The target is a DUF192 domain-containing protein from Sphingobium.

Target sequence: MKRKSWLWTASLALLIAASGCRGDAPAAPAARDDGPDAAPTTREGEVQLRITTASGDIRRFQVELAVDDASQQRGLMERTHLDPDAGMLFPYPYPVAASFWMKNTPLPLDLIFIRPDGTIAAILPGEPNDLTPLSAGEAVSGVLEVNRGRAEALGVAPSDKVSWGNCDEAPPAANAWRADRFCPGEAE

Starting minibinder: NDDVEYFMREFLKQNMDDMEEEFDEFLRRHRDGDLDEDEFLRDFERFLRRNGFSLDDIIIFRG

Predicted starting complex, target first:
């Protein structure tokens, strides 16, 4: 076995097998943009993302959703400015082992890797134009990119809790994934 | 292309032991192709799976 054993083991086996094995939540195209259960967005193609810190403070970002293949491959490439509470969210219908690079990305970033249970797995610095792979070492349900230094400035840290979209509405059916809504803990 | 090869080599260093010979063989098979980055990365994913990088899961390479 040539794989390093400490990577890829932690929370993966418990939650992913239960959720990911349902198998029909790939980028559910019919539910995008105009769903009658509309996710709360303040602008088209964006959602509000919330991080609850260990002290109970809630940090809010208004983020662009990267949901199709083209937007996911492009990311924030060639972007030179983000407002302080802006960012880009890469949501996944199944927990995935995500590896990111900063190719063609001059804007310094914080990359925030989000577990299926909604806790932050890792916050990694994205250096401009650096091709070195960035990953949490475990499967994630989303990756958030924001300006470098925002996590530290806001006291955001690993294990903090993330949600996005409208978490006041009833949870969707078990196999009805939506890119614009992530509300961990609902099924309890 | 050189960017993708660098990414792949660093990925192997982070996640797998002793893959240099296998990866050099992988590169030789693909050196003559002008594969686009997506095709090259998908071939790399298959290479990883054949060499024991087994997730129950999907591997995603994103920028």
């Amino acid at each position: 076995m040539k794989r390093k054993s400490w990577l890829w083991t932690a929370s993966l086996a418990l939650l992913i097998a239960a959720s990911g094995c349902r198998g029909d939540a790939p980028a559910a195209p019919a539910a995008r943009d105009d769903g009658p259960d509309a996710a709360p967005t303040t602008r088209e193609g964006e959602v509000q993302l919330r991080i609850t810190t260990a002290s109970g403070d809630i940090r809010r970002f208004q983020v662009e959703l990267a949901v199709d293949d083209a937007s996911q491959q492009r990311g924030l490439m060639e972007r030179t400015h983000l407002d302080p509470d802006a960012g880009m969210l890469f949501p996944y219908p199944y927990p995935v082992a995500a590896s990111f690079w900063m190719k063609n990305t001059p804007l310094p970033l914080d990359l925030i890797f989000i577990r299926p249970d909604g806790t932050i797995a890792a916050i990694l610095p994205g250096e401009p134009n650096d091709l070195t792979p960035l990953s949490a070492g475990e499967a994630v349900s989303g990756v958030l990119e924001v300006n470098r230094g925002r996590a530290e400035a806001l006291g955001v840290a690993p294990s903090d809790k993330v949600s996005w979209g409208n978490c006041d509405e009833a949870p969707p059916a078990a196999n009805a994934w939506r890119a614009d809504r992530f509300c961990p803990g609902e099924a309890e | 292309n050189d960017d993708v090869e660098y990414f792949m080599r660093e990925f192997l260093k982070q996640n797998m032991d002793d893959m240099e010979e296998e990866f050099d063989e992988f590169l030789r098979r693909h050196r003559d192709g002008d594969l686009d980055e997506d095709e090259f990365l998908r071939d790399f994913e298959r290479f990883l799976r054949r060499n024991g990088f087994s997730l129950d899961d999907i591997i995603i390479f994103r920028g």

All complexes here are computer models, and every binding outcome is predicted from them rather than measured.

## Candidate 1

F11A/F61M is predicted to be highly unfavorable for binding. In the starting binder, F11 in helix 1 rests against target S99 and P133, and F61 in the strand also meets target S99. The candidate has no reliable pose. Losing two aromatic rings may uncover this patch, though their effects cannot be separated.

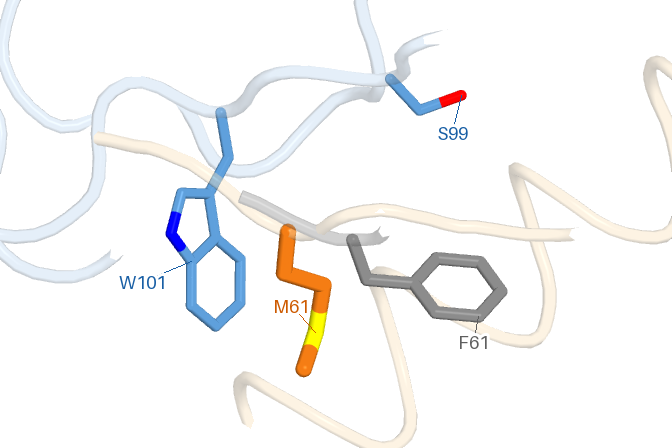
F61M near target S99 and W101, with the old side chain gray, the new one orange and target residues blue. Dashes in these pictures mark polar contacts in a single prediction; the discussion ignores those that don't recur across predictions.

## Candidate 2

I60V/G63N makes predicted binding stronger, giving a new best design so far. The smaller V60 keeps the backbone hydrogen bonds to target A97 and S99 and adds contact with A98. Where glycine only grazed the target, N63 lies against its R74, M77 and W101 and hydrogen bonds to T105 and the Q72 and K103 backbones. Binder R62 also gains a salt bridge to target D69. Either substitution could help anchor the strand.

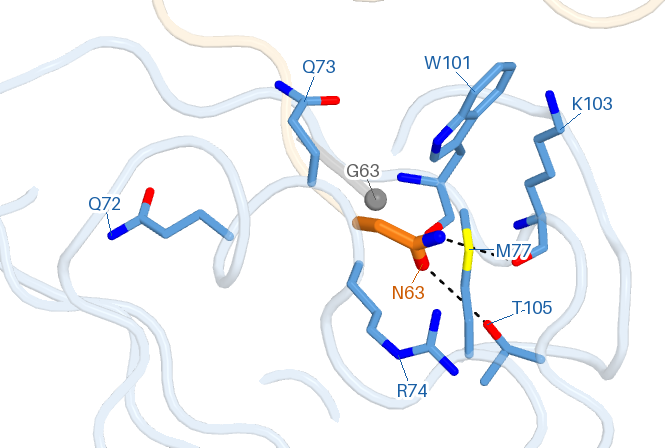
G63N among target Q72, R74, M77, W101, K103 and T105.

## Candidate 3

For binding to the target, D17E/I58V is predicted to be roughly neutral, and it is not kept. E17 reproduces the aspartate's contacts with target K2 and K4. V58 keeps the backbone bond to target A97 and adds Y94, while binder F53 leaves target W8. Both substitutions preserve side-chain character, which may explain the similar result.

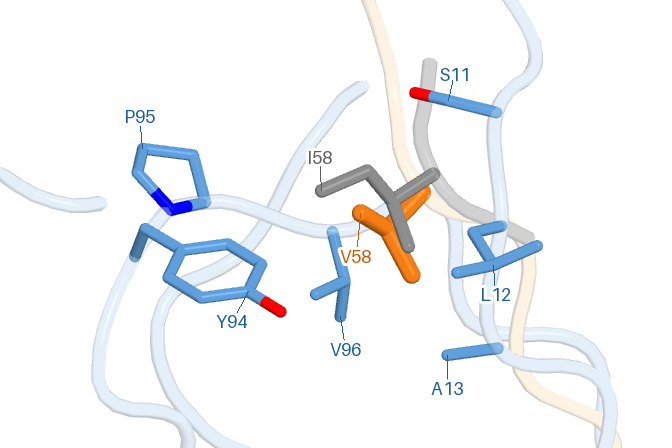
I58V beside target Y94, P95 and V96.

## Candidate 4

Scoring F7L/I59V suggests much poorer binding to the target. Binder F7 sits against target S99, W101 and P133, whereas I59 only brushes target A97. The candidate cannot be placed with confidence. The lost ring is the likelier cause, but it is not tested alone.

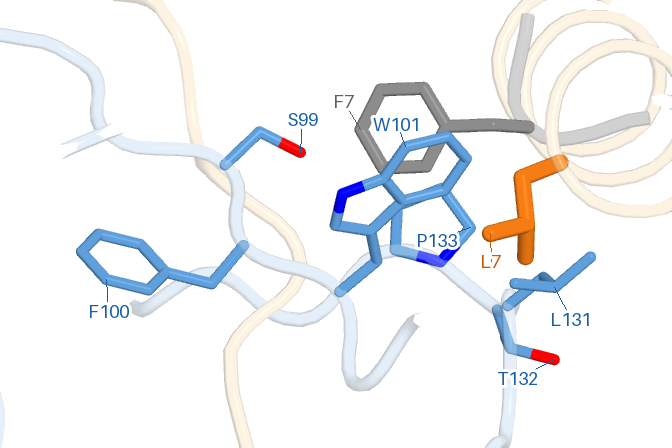
F7L laid onto the earlier pose, with target S99, W101 and P133.

## Candidate 5

Following D18Y/F53E, the binder is expected to hold the target less tightly. Position 18 trades a backbone hydrogen bond with target K2 for contact with R3. Position 53 loses its packing against target R3 and W8, and the pose shifts. A charged glutamate is plausibly a poor substitute for that aromatic surface.

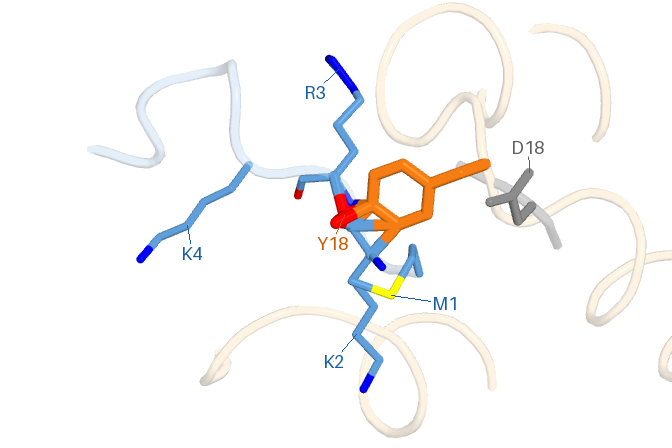
D18Y near target K2, R3 and K4.

## Candidate 6

F7M/L41Q is computed to be very unfavorable for binding. No dependable pose emerges. Flexible methionine may not reproduce the flat face that F7 offers target W101 and P133. Binder L41 only skims target Q73, but making it polar could disturb the binder's own packing.

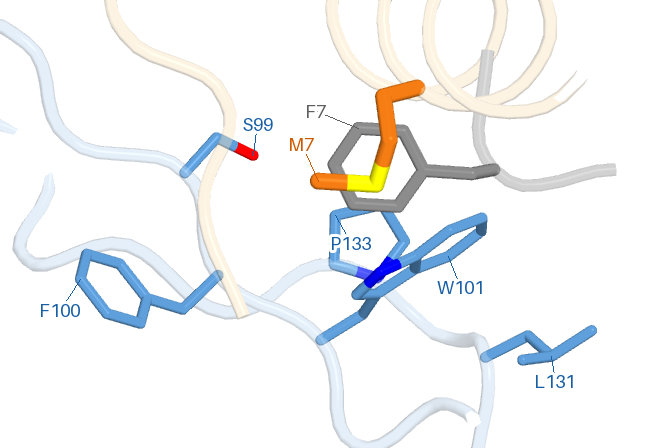
F7M with target S99, W101 and P133.

## Candidate 7

K13W/Q14E makes modelled binding weaker. Position 13 loses its backbone hydrogen bond to target K4. Binder Q14 hydrogen bonds to the backbone of target P133, which E14 scarcely reaches. Glutamate lacks the amide that donates to a backbone carbonyl, which may account for part of the loss.

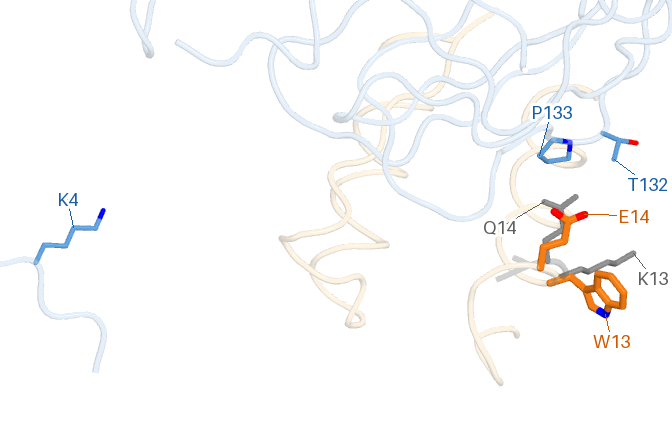
K13W/Q14E near target K4, T132 and P133.

## Candidate 8

For predicted binding, I58P is beneficial, and it is carried forward. This loop position keeps its backbone bond to target A97 while its packing moves from target V96 to Y94. The neighboring binder D57 now meets target P95, V96 and A139. Proline restricts the backbone and may hold the entrance to the strand in a suitable shape.

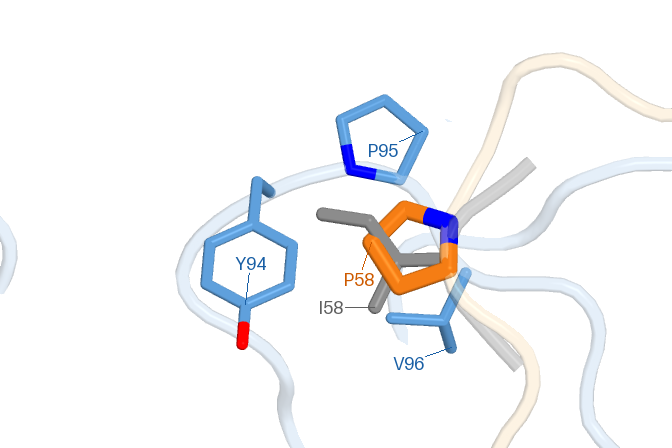
I58P beside target Y94, P95 and V96.

## Candidate 9

Modelling D3Y/R62N suggests far poorer binding. Two salt bridges disappear: binder D3 to target K103, and binder R62 to target D69. Both new residues retain the packing, and N62 even adds a hydrogen bond to target Y92. The charge pairs therefore seem important, although their separate shares are unknown.

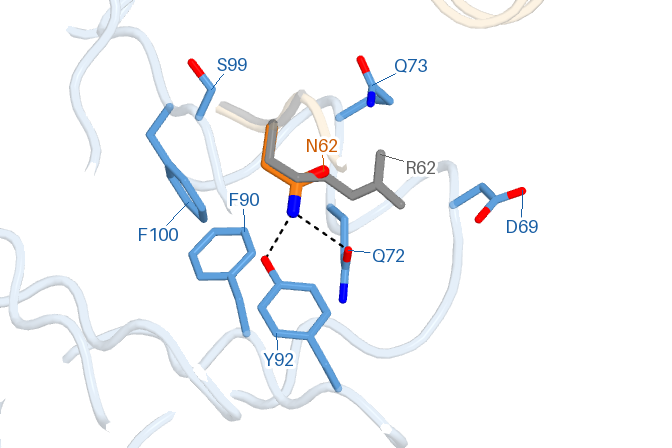
R62N with target D69, Q72, Y92 and F100.

## Candidate 10

Following F11I/E37R, the binder is predicted to bind much less tightly. I11 still touches target P133 but, unlike phenylalanine, misses S99. R37 hydrogen bonds to target Q73 in place of the glutamate's salt bridge to K103. Both the smaller side chain and the reversed charge could contribute.

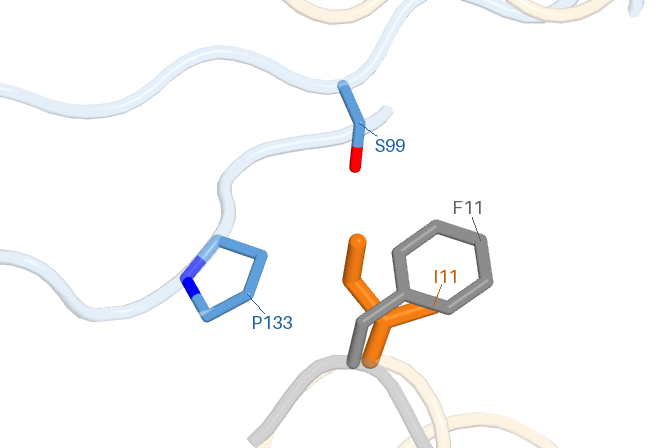
F11I beside target S99 and P133.

## Candidate 11

Q14Y/N63V is unfavorable for binding in the model. Y14 loses the glutamine's hold on target P133. Of the asparagine's partners, V63 keeps only target W101. The pose shifts, and binder E37 parts from target K103. Both replaced side chains are amides, whose hydrogen bonds probably help position the binder.

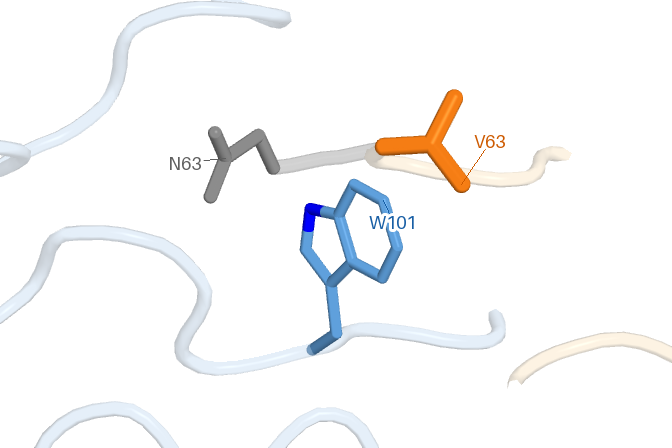
N63V near target W101, with the old binder laid onto the new pose.

## Candidate 12

D43L/L55K makes computed binding stronger and joins the best design so far. Position 43 has no lasting target contact before or after, and K55 gives up the leucine's faint touch on target A97. The contacts do not explain the gain.

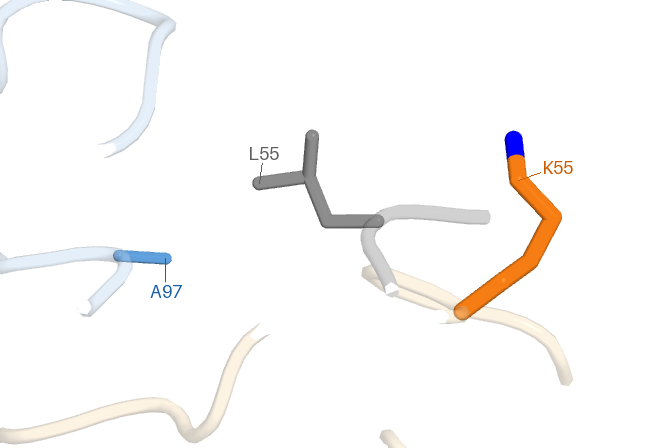
L55K near target A97.

## Candidate 13

For binding to the target, F7Y/E37Y is predicted to be strongly detrimental. Y7 stays against target W101 and P133 and adds a hydrogen bond to S99. Y37, however, loses the glutamate's salt bridge to target K103 and its contact with W101. That loss is a plausible cause, though the added hydroxyl at position 7 may also carry a cost.

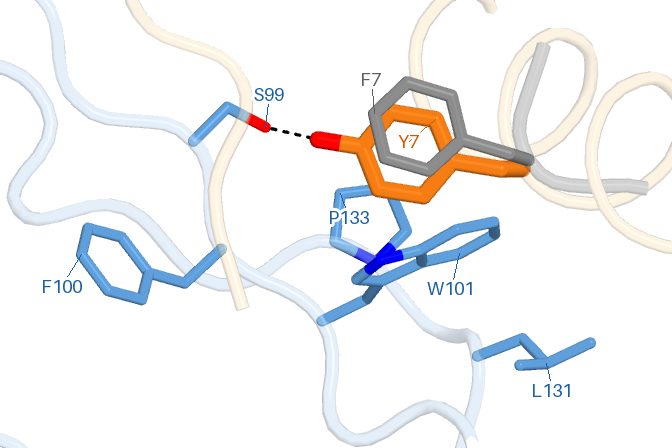
F7Y with target S99, W101 and P133, the old binder laid onto the new pose.

## Candidate 14

Scoring E10D/F61L suggests much weaker binding. Binder E10 leans on target P133, while F61 covers target S99 and bonds through its backbone to Q73. The candidate yields no trustworthy pose. Both replacements are smaller and might fall short of these partners.

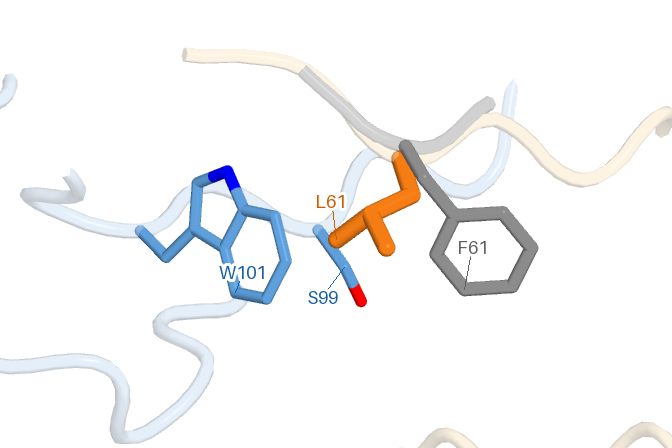
F61L near target S99 and W101.

## Candidate 15

Following D17P/E45A, the binder is expected to bind more tightly, and both substitutions are kept. Neither position steadily contacts the target, either in the best design so far or in this candidate. Binder D38 gains a hydrogen bond to target Q73, while binder N63 loses one to target T105. This exchange leaves the gain unexplained, although proline may stiffen its loop and alanine may stabilize helix 3.

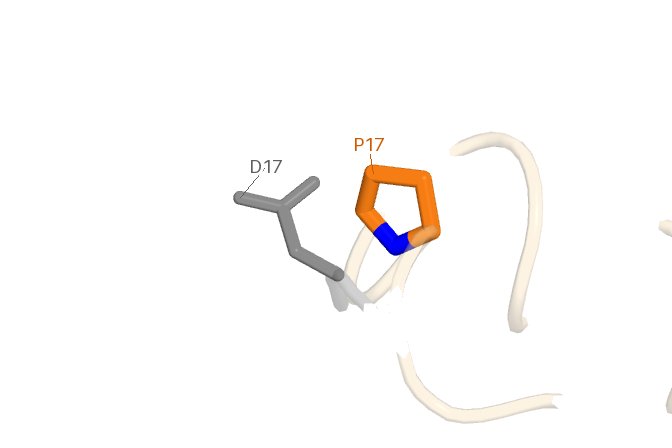
D17P, with no target residue close enough to draw.

## Candidate 16

E37Y/N63S is predicted to be unfavorable for binding. Y37 again forfeits the salt bridge to target K103. The shorter S63 hydrogen bonds to target Q73 and W101 but loses the asparagine's bonds to the R74 and K103 backbones. Both substitutions thus release target K103, which may underlie the decline.

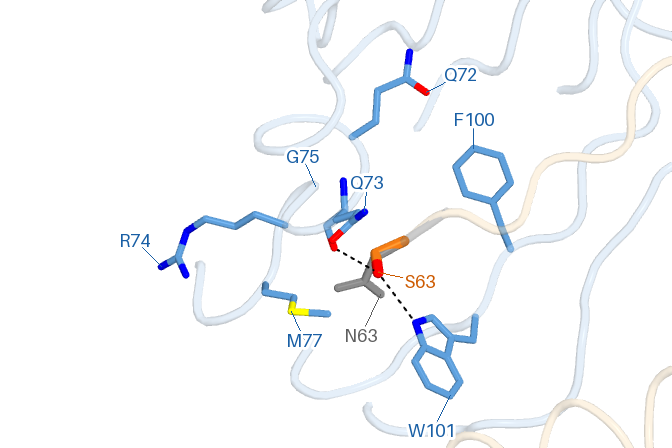
N63S among target Q72, Q73, R74, M77 and W101.

## What the predictions favor

Candidate 15 is the best design overall, with far better predicted binding than the start. It carries D17P/D43L/E45A/L55K/I58P/I60V/G63N.

Final sequence: NDDVEYFMREFLKQNMPDMEEEFDEFLRRHRDGDLDEDEFLRLFARFLRRNGFSKDDPIVFRN

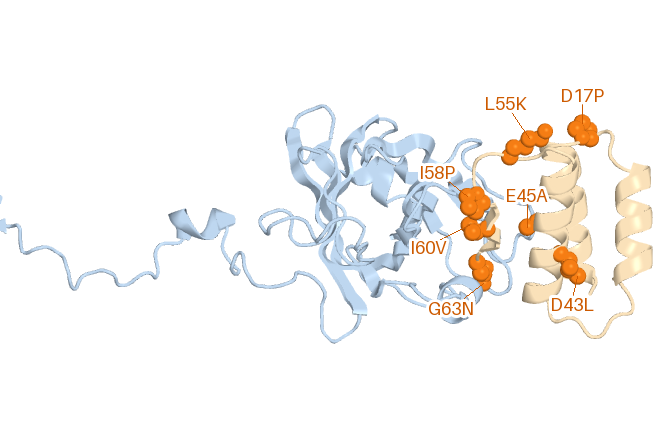
The final complex, with the target pale blue, the binder pale orange and side chains that differ from the start as orange spheres.

The predictions favor a binder whose residues 58 to 62 pair backbone to backbone with target A97, S99 and W101. Proline suits position 58. Valine at 60 and asparagine at 63 are favored together, offering compact packing and terminal hydrogen bonds. Phenylalanines at binder positions 7, 11 and 61 cover the target's S99, W101 and P133 patch, and glutamine at 14 bonds to its edge. Complementary charges complete the interface: binder D3 and E37 face target K103, and binder R42 and R62 face target D69.

The models disfavor designs that replace those phenylalanines, remove the charges at 3, 37 and 62, or give up the amides at 14 and 63. Because these substitutions all come in pairs, each position's individual importance remains an inference.